Designing a nanobody against a RelE/ParE family toxin

A tryptophan on a strand marks one edge of this site, beside helices that mix hydrophobic side chains with acidic ones. The target is a type II toxin-antitoxin system RelE/ParE family toxin from Robiginitomaculaceae, possibly one domain of it, and the binder is a 115-residue nanobody. The structures and binding outcomes here are all computer predictions, not measurements.

Target sequence: MRRVKWAEKAEAEFLEAIDYISDDNPNAAEAVRQRIIETANLLGRRPIGRPGRMLNVYEKTVLKTSYILAYEVTDEEINIIRVIHSAQNWTPQNWPKD

Starting nanobody: QVQLQESGGGLVQAGGSLRLSCAASGSRISFFRNTWYRQAPGKQREWVATMIIEEIIRYASSVEGRFTLSRDNAKNTVYLQMNSLKPEDTAVYYCNLQRPRPDYWGQGTQVTVSS

Structure prediction before any mutation:
Amino acid sequence: MRRVKWAEKAEAEFLEAIDYISDDNPNAAEAVRQRIIETANLLGRRPIGRPGRMLNVYEKTVLKTSYILAYEVTDEEINIIRVIHSAQNWTPQNWPKD
Amino acid sequence: QVQLQESGGGLVQAGGSLRLSCAASGSRISFFRNTWYRQAPGKQREWVATMIIEEIIRYASSVEGRFTLSRDNAKNTVYLQMNSLKPEDTAVYYCNLQRPRPDYWGQGTQVTVSS
């Protein structure tokens, strides 16, 4: 298992994502918050992401949301570096299917 | 709108413990950075501890190992457990909820630690 940590930029992006949703739909904001946290914690237990657009950076979609986690991997740690809205990082042609 | 009510302050002898509470209404505490600050008489406000999520908690070096920040999302309440209190911990303690927009503050609760 790897320890999961979050870069400061990812923390800010996480709160921005929740802020964007919460004023209009607090139940949806809570659901997205939980799914992002669950996905981040799963990365520490399982190698479930895919290679991202940058060297040594991996990406994992947060299922049932529009968000993607970008992260780095070492022997001991997962470092969440970004929380990204999916429209900026994926196209239908680039979506990996395994 | 968002309202915060601190409680749990009081007078305690050095070496004692107190638990501060910050109960929120008008929004969910889990949507914010949850922070405690303190201000001693004649001094500037000092950051004490911050939680973003339960796995991401940071403490000022002056309180690390003695203070524990936690929250209960079902009760919409943040807690600051303060152990091994020292006279220099005497201050008004304020809770704060922050996200990218203007933050929200409680009115403060007095903690006095006597020798």

Numbering runs sequentially along each chain, with no antibody scheme. Each trial is built on and compared with the current lead, initially the starting design. Both chains have an R33, so watch which is meant.

Trial 1 swaps R to W at position 33 in CDR1, where the arginine rests against target L15. The predicted effect is strongly negative, and no reliable binding pose emerges. A rigid indole may fit poorly where a flexible, charged chain lay near target E11.

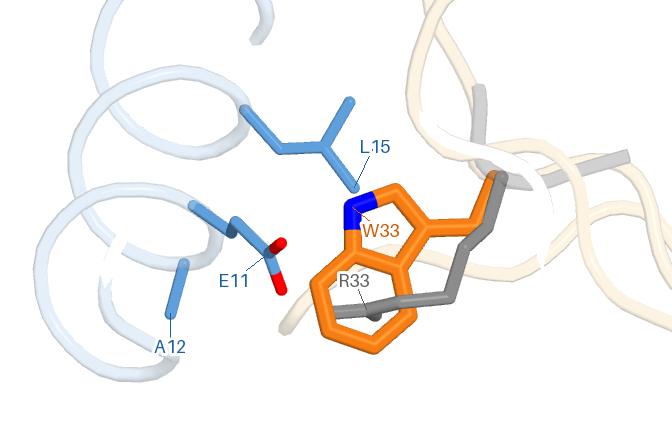
R to W at position 33 beside target E11, A12 and L15, with the old side chain gray, the new one orange and target residues blue. Dashes in these pictures mark polar contacts in a single prediction; a bond that most other predictions lack is treated as absent in the text.

Trial 2 combines S to N at position 30 with F to P at position 32. Binder S30 hydrogen-bonds to target E30 and touches target R33, while F32 grazes target L15. The pair is predicted to be very damaging, leaving no trustworthy pose. Proline may distort CDR1, though either swap could be responsible.

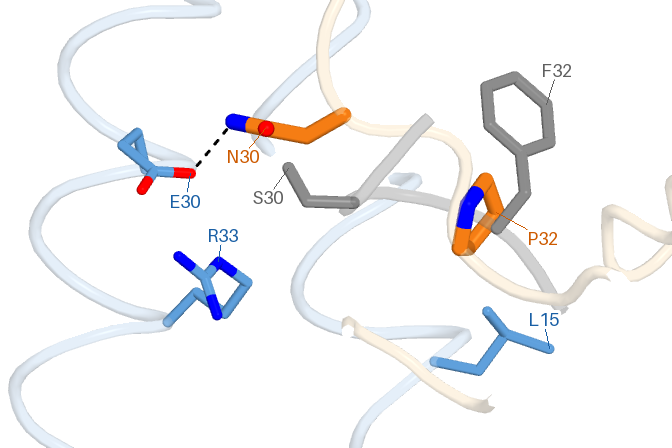
S to N at position 30 and F to P at position 32, with target L15, E30 and R33.

Trial 3 makes F to W at position 31 and I to M at position 53 in CDR2. Binder F31 nestles among target I18, S22, P26, A29 and E30, and I53 meets target W6, F14 and I37. Predicted binding is greatly reduced. W31 leaves I18 and hydrogen-bonds to E30, M53 abandons W6 and I37 for L15, I18 and target R33, and binder R28 and S30 lose their hydrogen bonds. The larger or longer side chains seem to shift the loops.

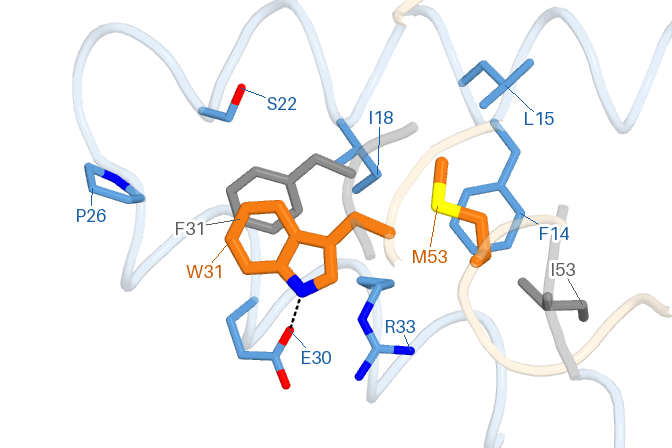
F to W at position 31 and I to M at position 53, with target F14, I18, P26 and E30.

Trial 4 tries F to V at position 31, in that same pocket, and I to T at position 56, which lies against target W6. The modelled interface deteriorates severely, with no dependable pose. Both swaps remove hydrophobic surface, a plausible cause.

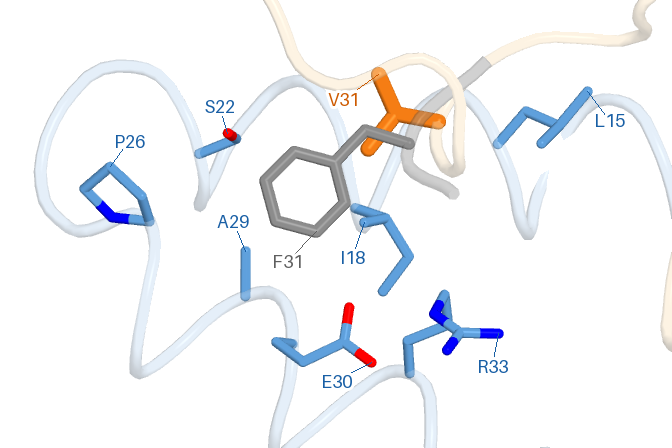
F to V at position 31, with target I18, S22, P26, A29 and E30.

Trial 5 pairs F to Y at position 32, which brushes target L15, with E to T at position 55, which hydrogen-bonds to target N41. The combination is expected to help and becomes the current lead. Y32 still only brushes L15 and T55 has no lasting contact, so the contacts do not explain the gain.

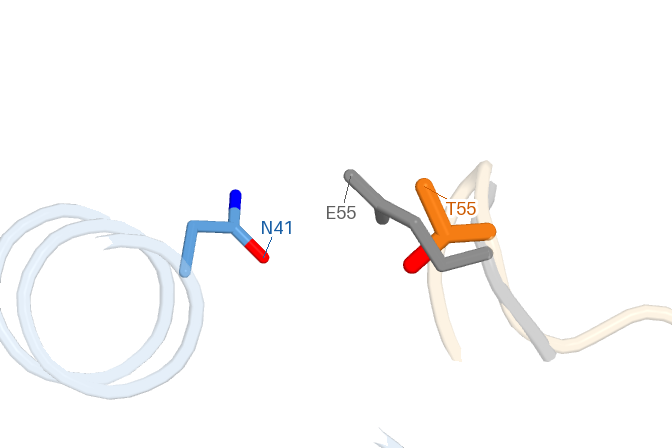
E to T at position 55, with target N41.

Trial 6 changes Q to F at position 98 and R to Y at position 99 in CDR3. Binder Q98 hardly reaches target L15, whereas R99 forms salt bridges with target D19 and D23 and a hydrogen bond with S22. This is expected to hurt badly. F98 finds no steady partner, and Y99 turns toward target A12 and E16. Losing the positive charge beside the aspartates probably contributes.

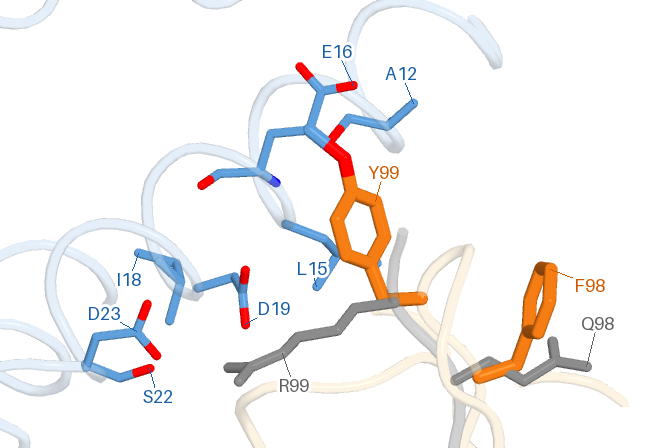
Q to F at position 98 and R to Y at position 99, with target E16, D19, S22 and D23.

Trial 7 takes F to Y at position 31, in the pocket by target I18, and P to N at position 100, against target E16. The predicted effect is heavily negative. N100 keeps its contact, and Y31 gains hydrogen bonding around target P26 and E30, but the links from binder S30 to E30 and from R99 to D23 disappear. Accommodating the hydroxyl may displace the binder, although losing the proline could matter too.

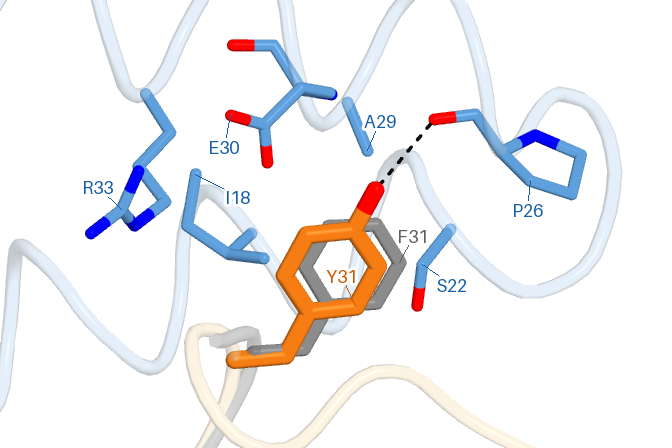
F to Y at position 31, with target I18, S22, P26 and E30.

Trial 8 isolates F to W at position 31, replacing the ring that spans target I18 to E30. Predicted binding is reduced. W31 holds much of the pocket and hydrogen-bonds to E30, but binder S30 loses its own bond there, and R28 leaves target P26 and N27 for E30. As in trial 3, the larger ring appears to disturb its neighbors.

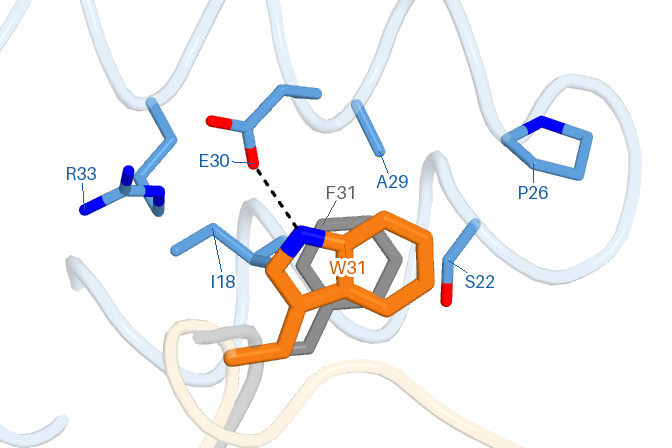
F to W at position 31, with target I18, P26, A29 and E30.

Trial 9 swaps R to K at position 28, which contacts target P26 and N27, and R to E at position 99, the partner of target D19 and D23. The modelled interface deteriorates. K28 only skims N27 and E30, and E99 makes no stable contact, as one would expect of an acid facing acids. Binder R101 picks up the salt bridge to D19, perhaps softening the loss.

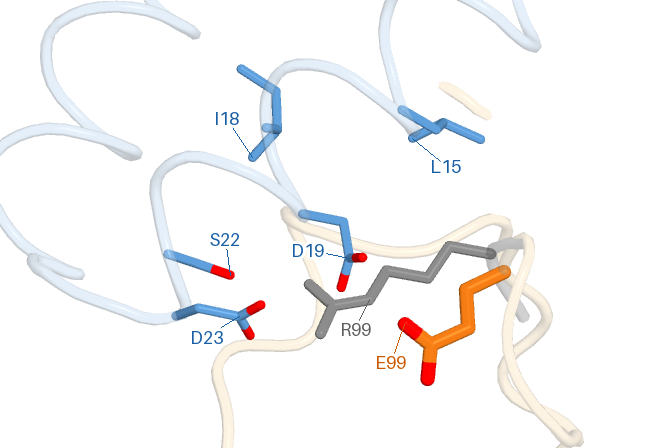
R to E at position 99, with target D19, S22 and D23.

Trial 10 makes R to S at position 58 and R to I at position 99, which form salt bridges to target E11 and to D19 and D23, respectively. The pair is predicted to be damaging. S58 loses touch with the target, while I99 lies against L15 and D19. Nonpolar contact apparently cannot replace the lost charge pairs.

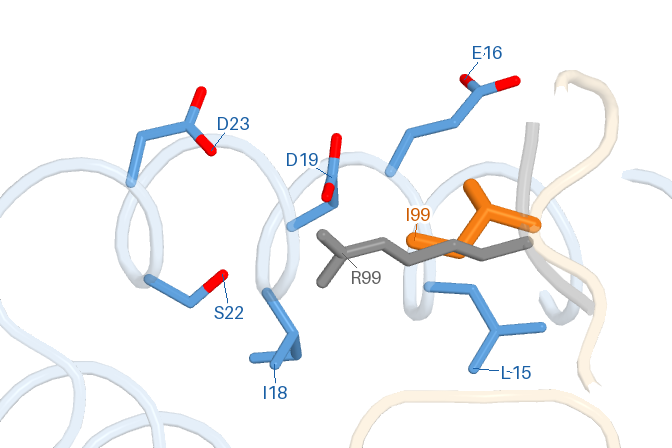
R to I at position 99, with target L15, D19 and D23.

Trial 11 tests F to L at position 31 alone, again between target I18, S22 and P26. Predicted binding falls sharply. L31 keeps most of the pocket but misses S22, and binder R28 slips off P26. With tryptophan also faring worse, the pocket seems to want phenylalanine's size and flat shape, not just hydrophobicity.

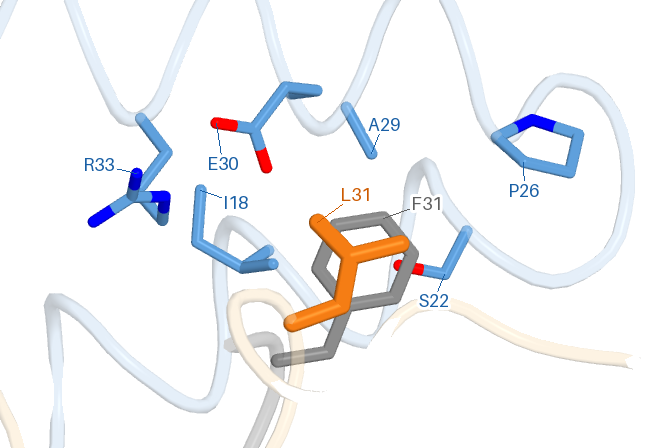
F to L at position 31, with target I18, S22, P26 and A29.

Trial 12 changes P to A at position 102, a CDR3 residue with no persistent target contact. The modelled interface improves, and this becomes the current lead. A102 stays clear of the target too, but binder P100 now reaches target L15 and R101 gains backbone hydrogen bonding with D19. Removing the proline's constraint probably lets the loop settle against the helix.

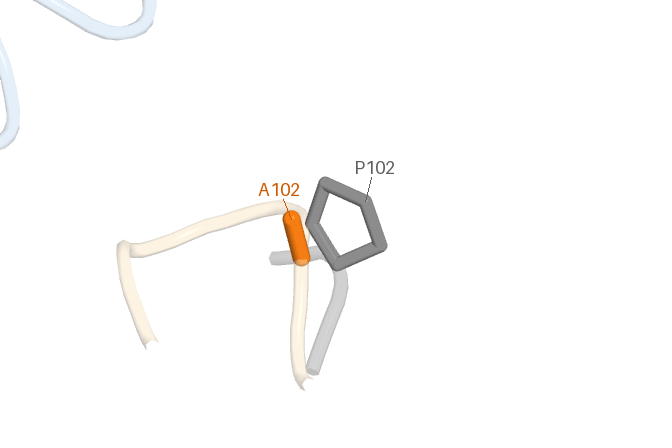
P to A at position 102, with no target residue near enough to draw.

Trial 13 combines I to F at position 52, which sits on target F14, with Q to E at position 98, at the fringe of target L15. This is predicted to be advantageous, and both swaps join the current lead. F52 spreads across target W6, E11, F14 and L15, while E98 remains peripheral. Binder R33 gains a salt bridge to target E8, although R99 lets go of S22 and D23, and I53 of W6. Better filling of the hydrophobic patch is a likely explanation, but neither swap is tested alone.

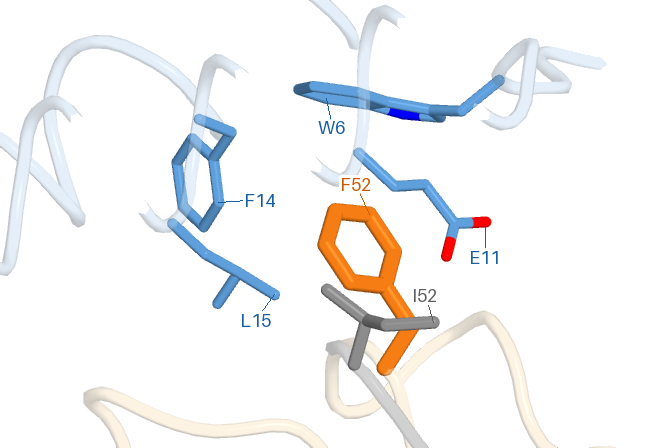
I to F at position 52, with target W6, E11, F14 and L15.

Trial 14 tries S to T at position 30, which hydrogen-bonds to target E30 and R33, and I to V at position 53, which touches target F14 and I37. Predicted binding is essentially unchanged, so the current lead stays. T30 keeps the bond to E30, and V53 keeps I37 but loses F14. With F52 covering F14, that contact may be dispensable.

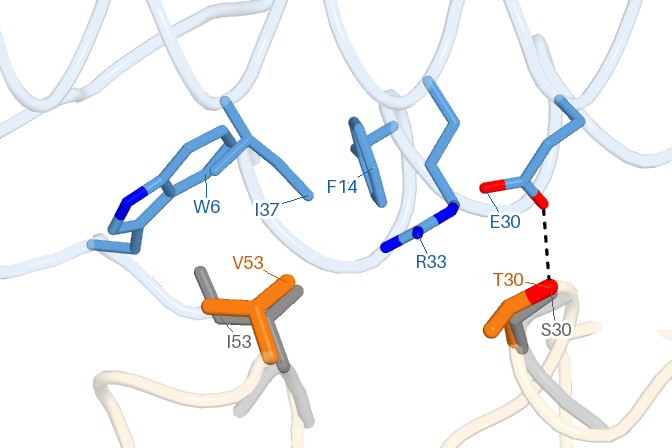
S to T at position 30 and I to V at position 53, with target F14, E30, R33 and I37.

Trial 15 makes R to Q at position 33 and F to L at position 52. Binder R33 now pairs with target E8 and E11 and touches L15, while F52 covers the patch from W6 to L15. Together the swaps are expected to hurt. Q33 retains only L15, and L52 falls short of W6. Lost charge, lost aromatic contact or both could account for it.

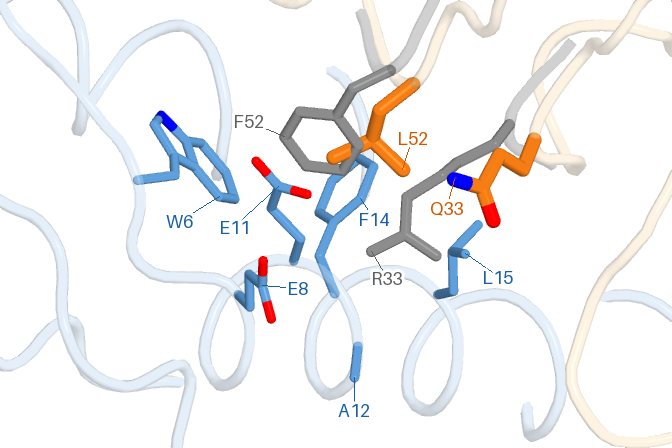
R to Q at position 33 and F to L at position 52, with target W6, E8, E11 and L15.

Trial 16 pairs F to Y at position 52, on the patch around target W6 and F14, with I to V at position 53, on F14 and I37. The predicted effect is strongly negative. Y52 keeps only target E11, V53 moves onto W6, E11 and F14, and binder R33 loses E8. Since valine was tolerated in trial 14, suspicion falls on the tyrosine hydroxyl, which may be hard to bury here.

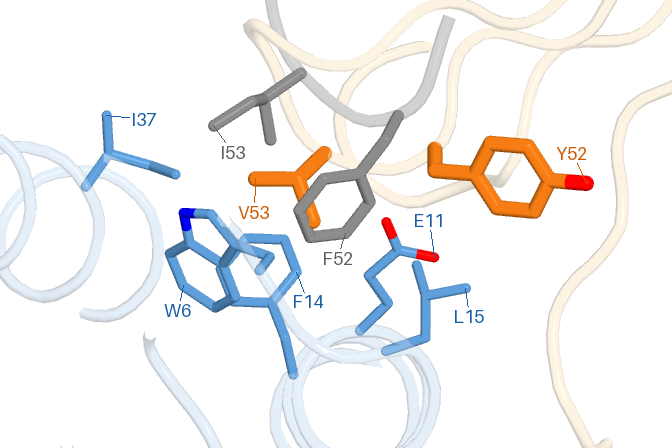
F to Y at position 52 and I to V at position 53, with target W6, E11, F14 and I37.

Trial 17 swaps F to R at position 31 and F to Y at position 52, the rings against target I18 and F14, respectively. The modelled interface deteriorates drastically and no credible pose remains. Adding polar groups to both hydrophobic contacts probably asks too much.

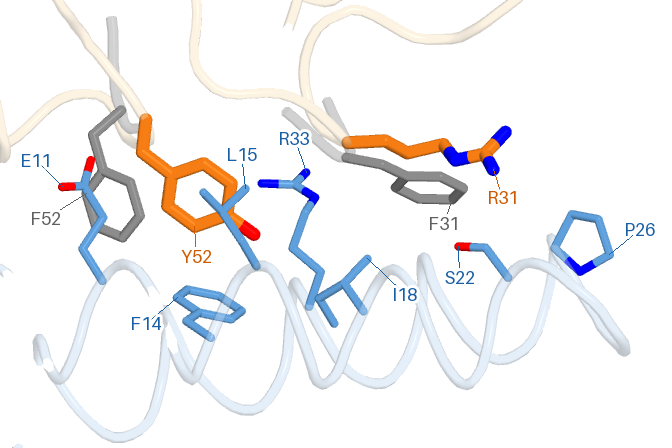
F to R at position 31 and F to Y at position 52, with target F14, L15, I18 and P26.

Trial 18 makes Y to G at position 32, which only grazes target L15. The swap is predicted to be tolerated, with no clear gain, and is not kept. G32 stays marginal while contacts elsewhere reshuffle, including binder I53 returning to target W6. The ring seems unnecessary, which suggests that trial 2 suffered from something other than its removal.

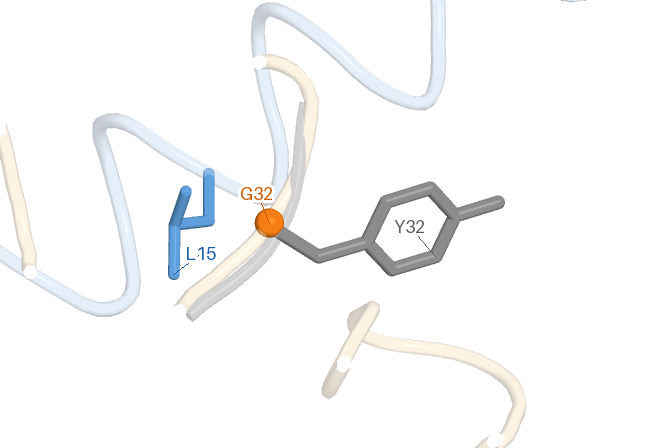
Y to G at position 32, with target L15.

Trial 19 changes S to L at position 30, the hydrogen-bond partner of target E30 and R33. Predicted binding is about the same, and the current lead stands. L30 lies against both residues and keeps the backbone bond to target R33, while binder R28 forms a salt bridge with E30. These contacts may offset the missing hydroxyl.

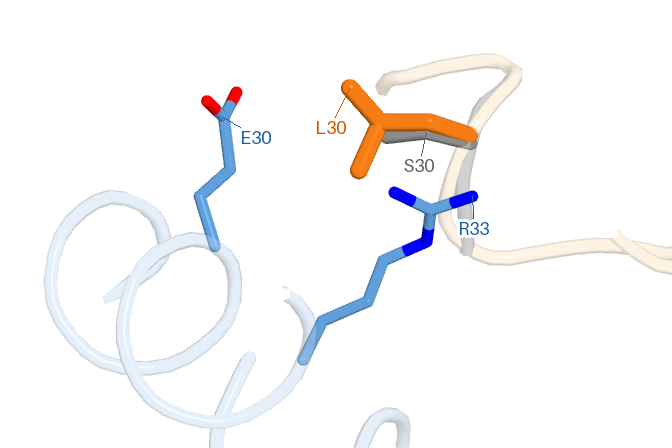
S to L at position 30, with target E30 and R33.

The best design is the one from trial 13. It carries F to Y at position 32, I to F at position 52, E to T at position 55, Q to E at position 98 and P to A at position 102. Its predicted binding is much improved over the start, and its modelled interface is confident.

Final nanobody: QVQLQESGGGLVQAGGSLRLSCAASGSRISFYRNTWYRQAPGKQREWVATMFIETIIRYASSVEGRFTLSRDNAKNTVYLQMNSLKPEDTAVYYCNLERPRADYWGQGTQVTVSS

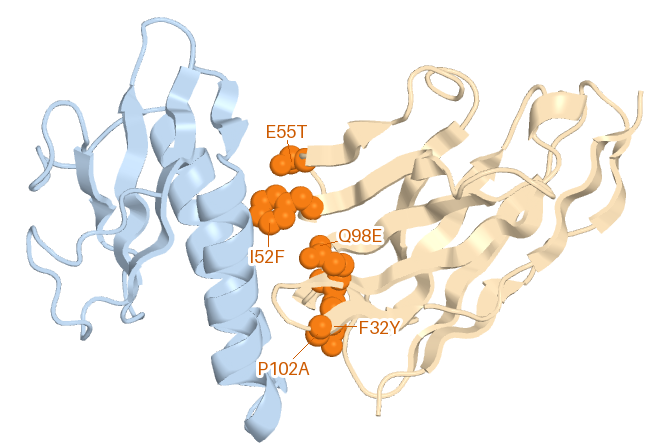
The whole final complex, with the target pale blue, the binder pale orange and side chains that differ from the start as orange spheres.

For this target, the predictions favor two phenylalanine anchors: binder F31 in the pocket formed by I18, S22, P26, A29 and E30, and binder F52 across W6, E11, F14 and L15. Hydrophobic side chains at binder positions 53 and 56 extend the contact to target I37 and W6. Around this core they favor arginines facing acids, with binder R33 at E8 and E11, R58 at E11 and R99 at D19, though much of that evidence comes from paired swaps. Alanine is preferred to proline at position 102, and there is latitude at position 30 (serine, threonine or leucine) and position 32 (tyrosine or glycine). The predictions argue against resizing F31, adding a hydroxyl or charge to either anchor, putting tryptophan at position 33 or removing the arginines' positive charges, and they suggest caution with proline at position 32.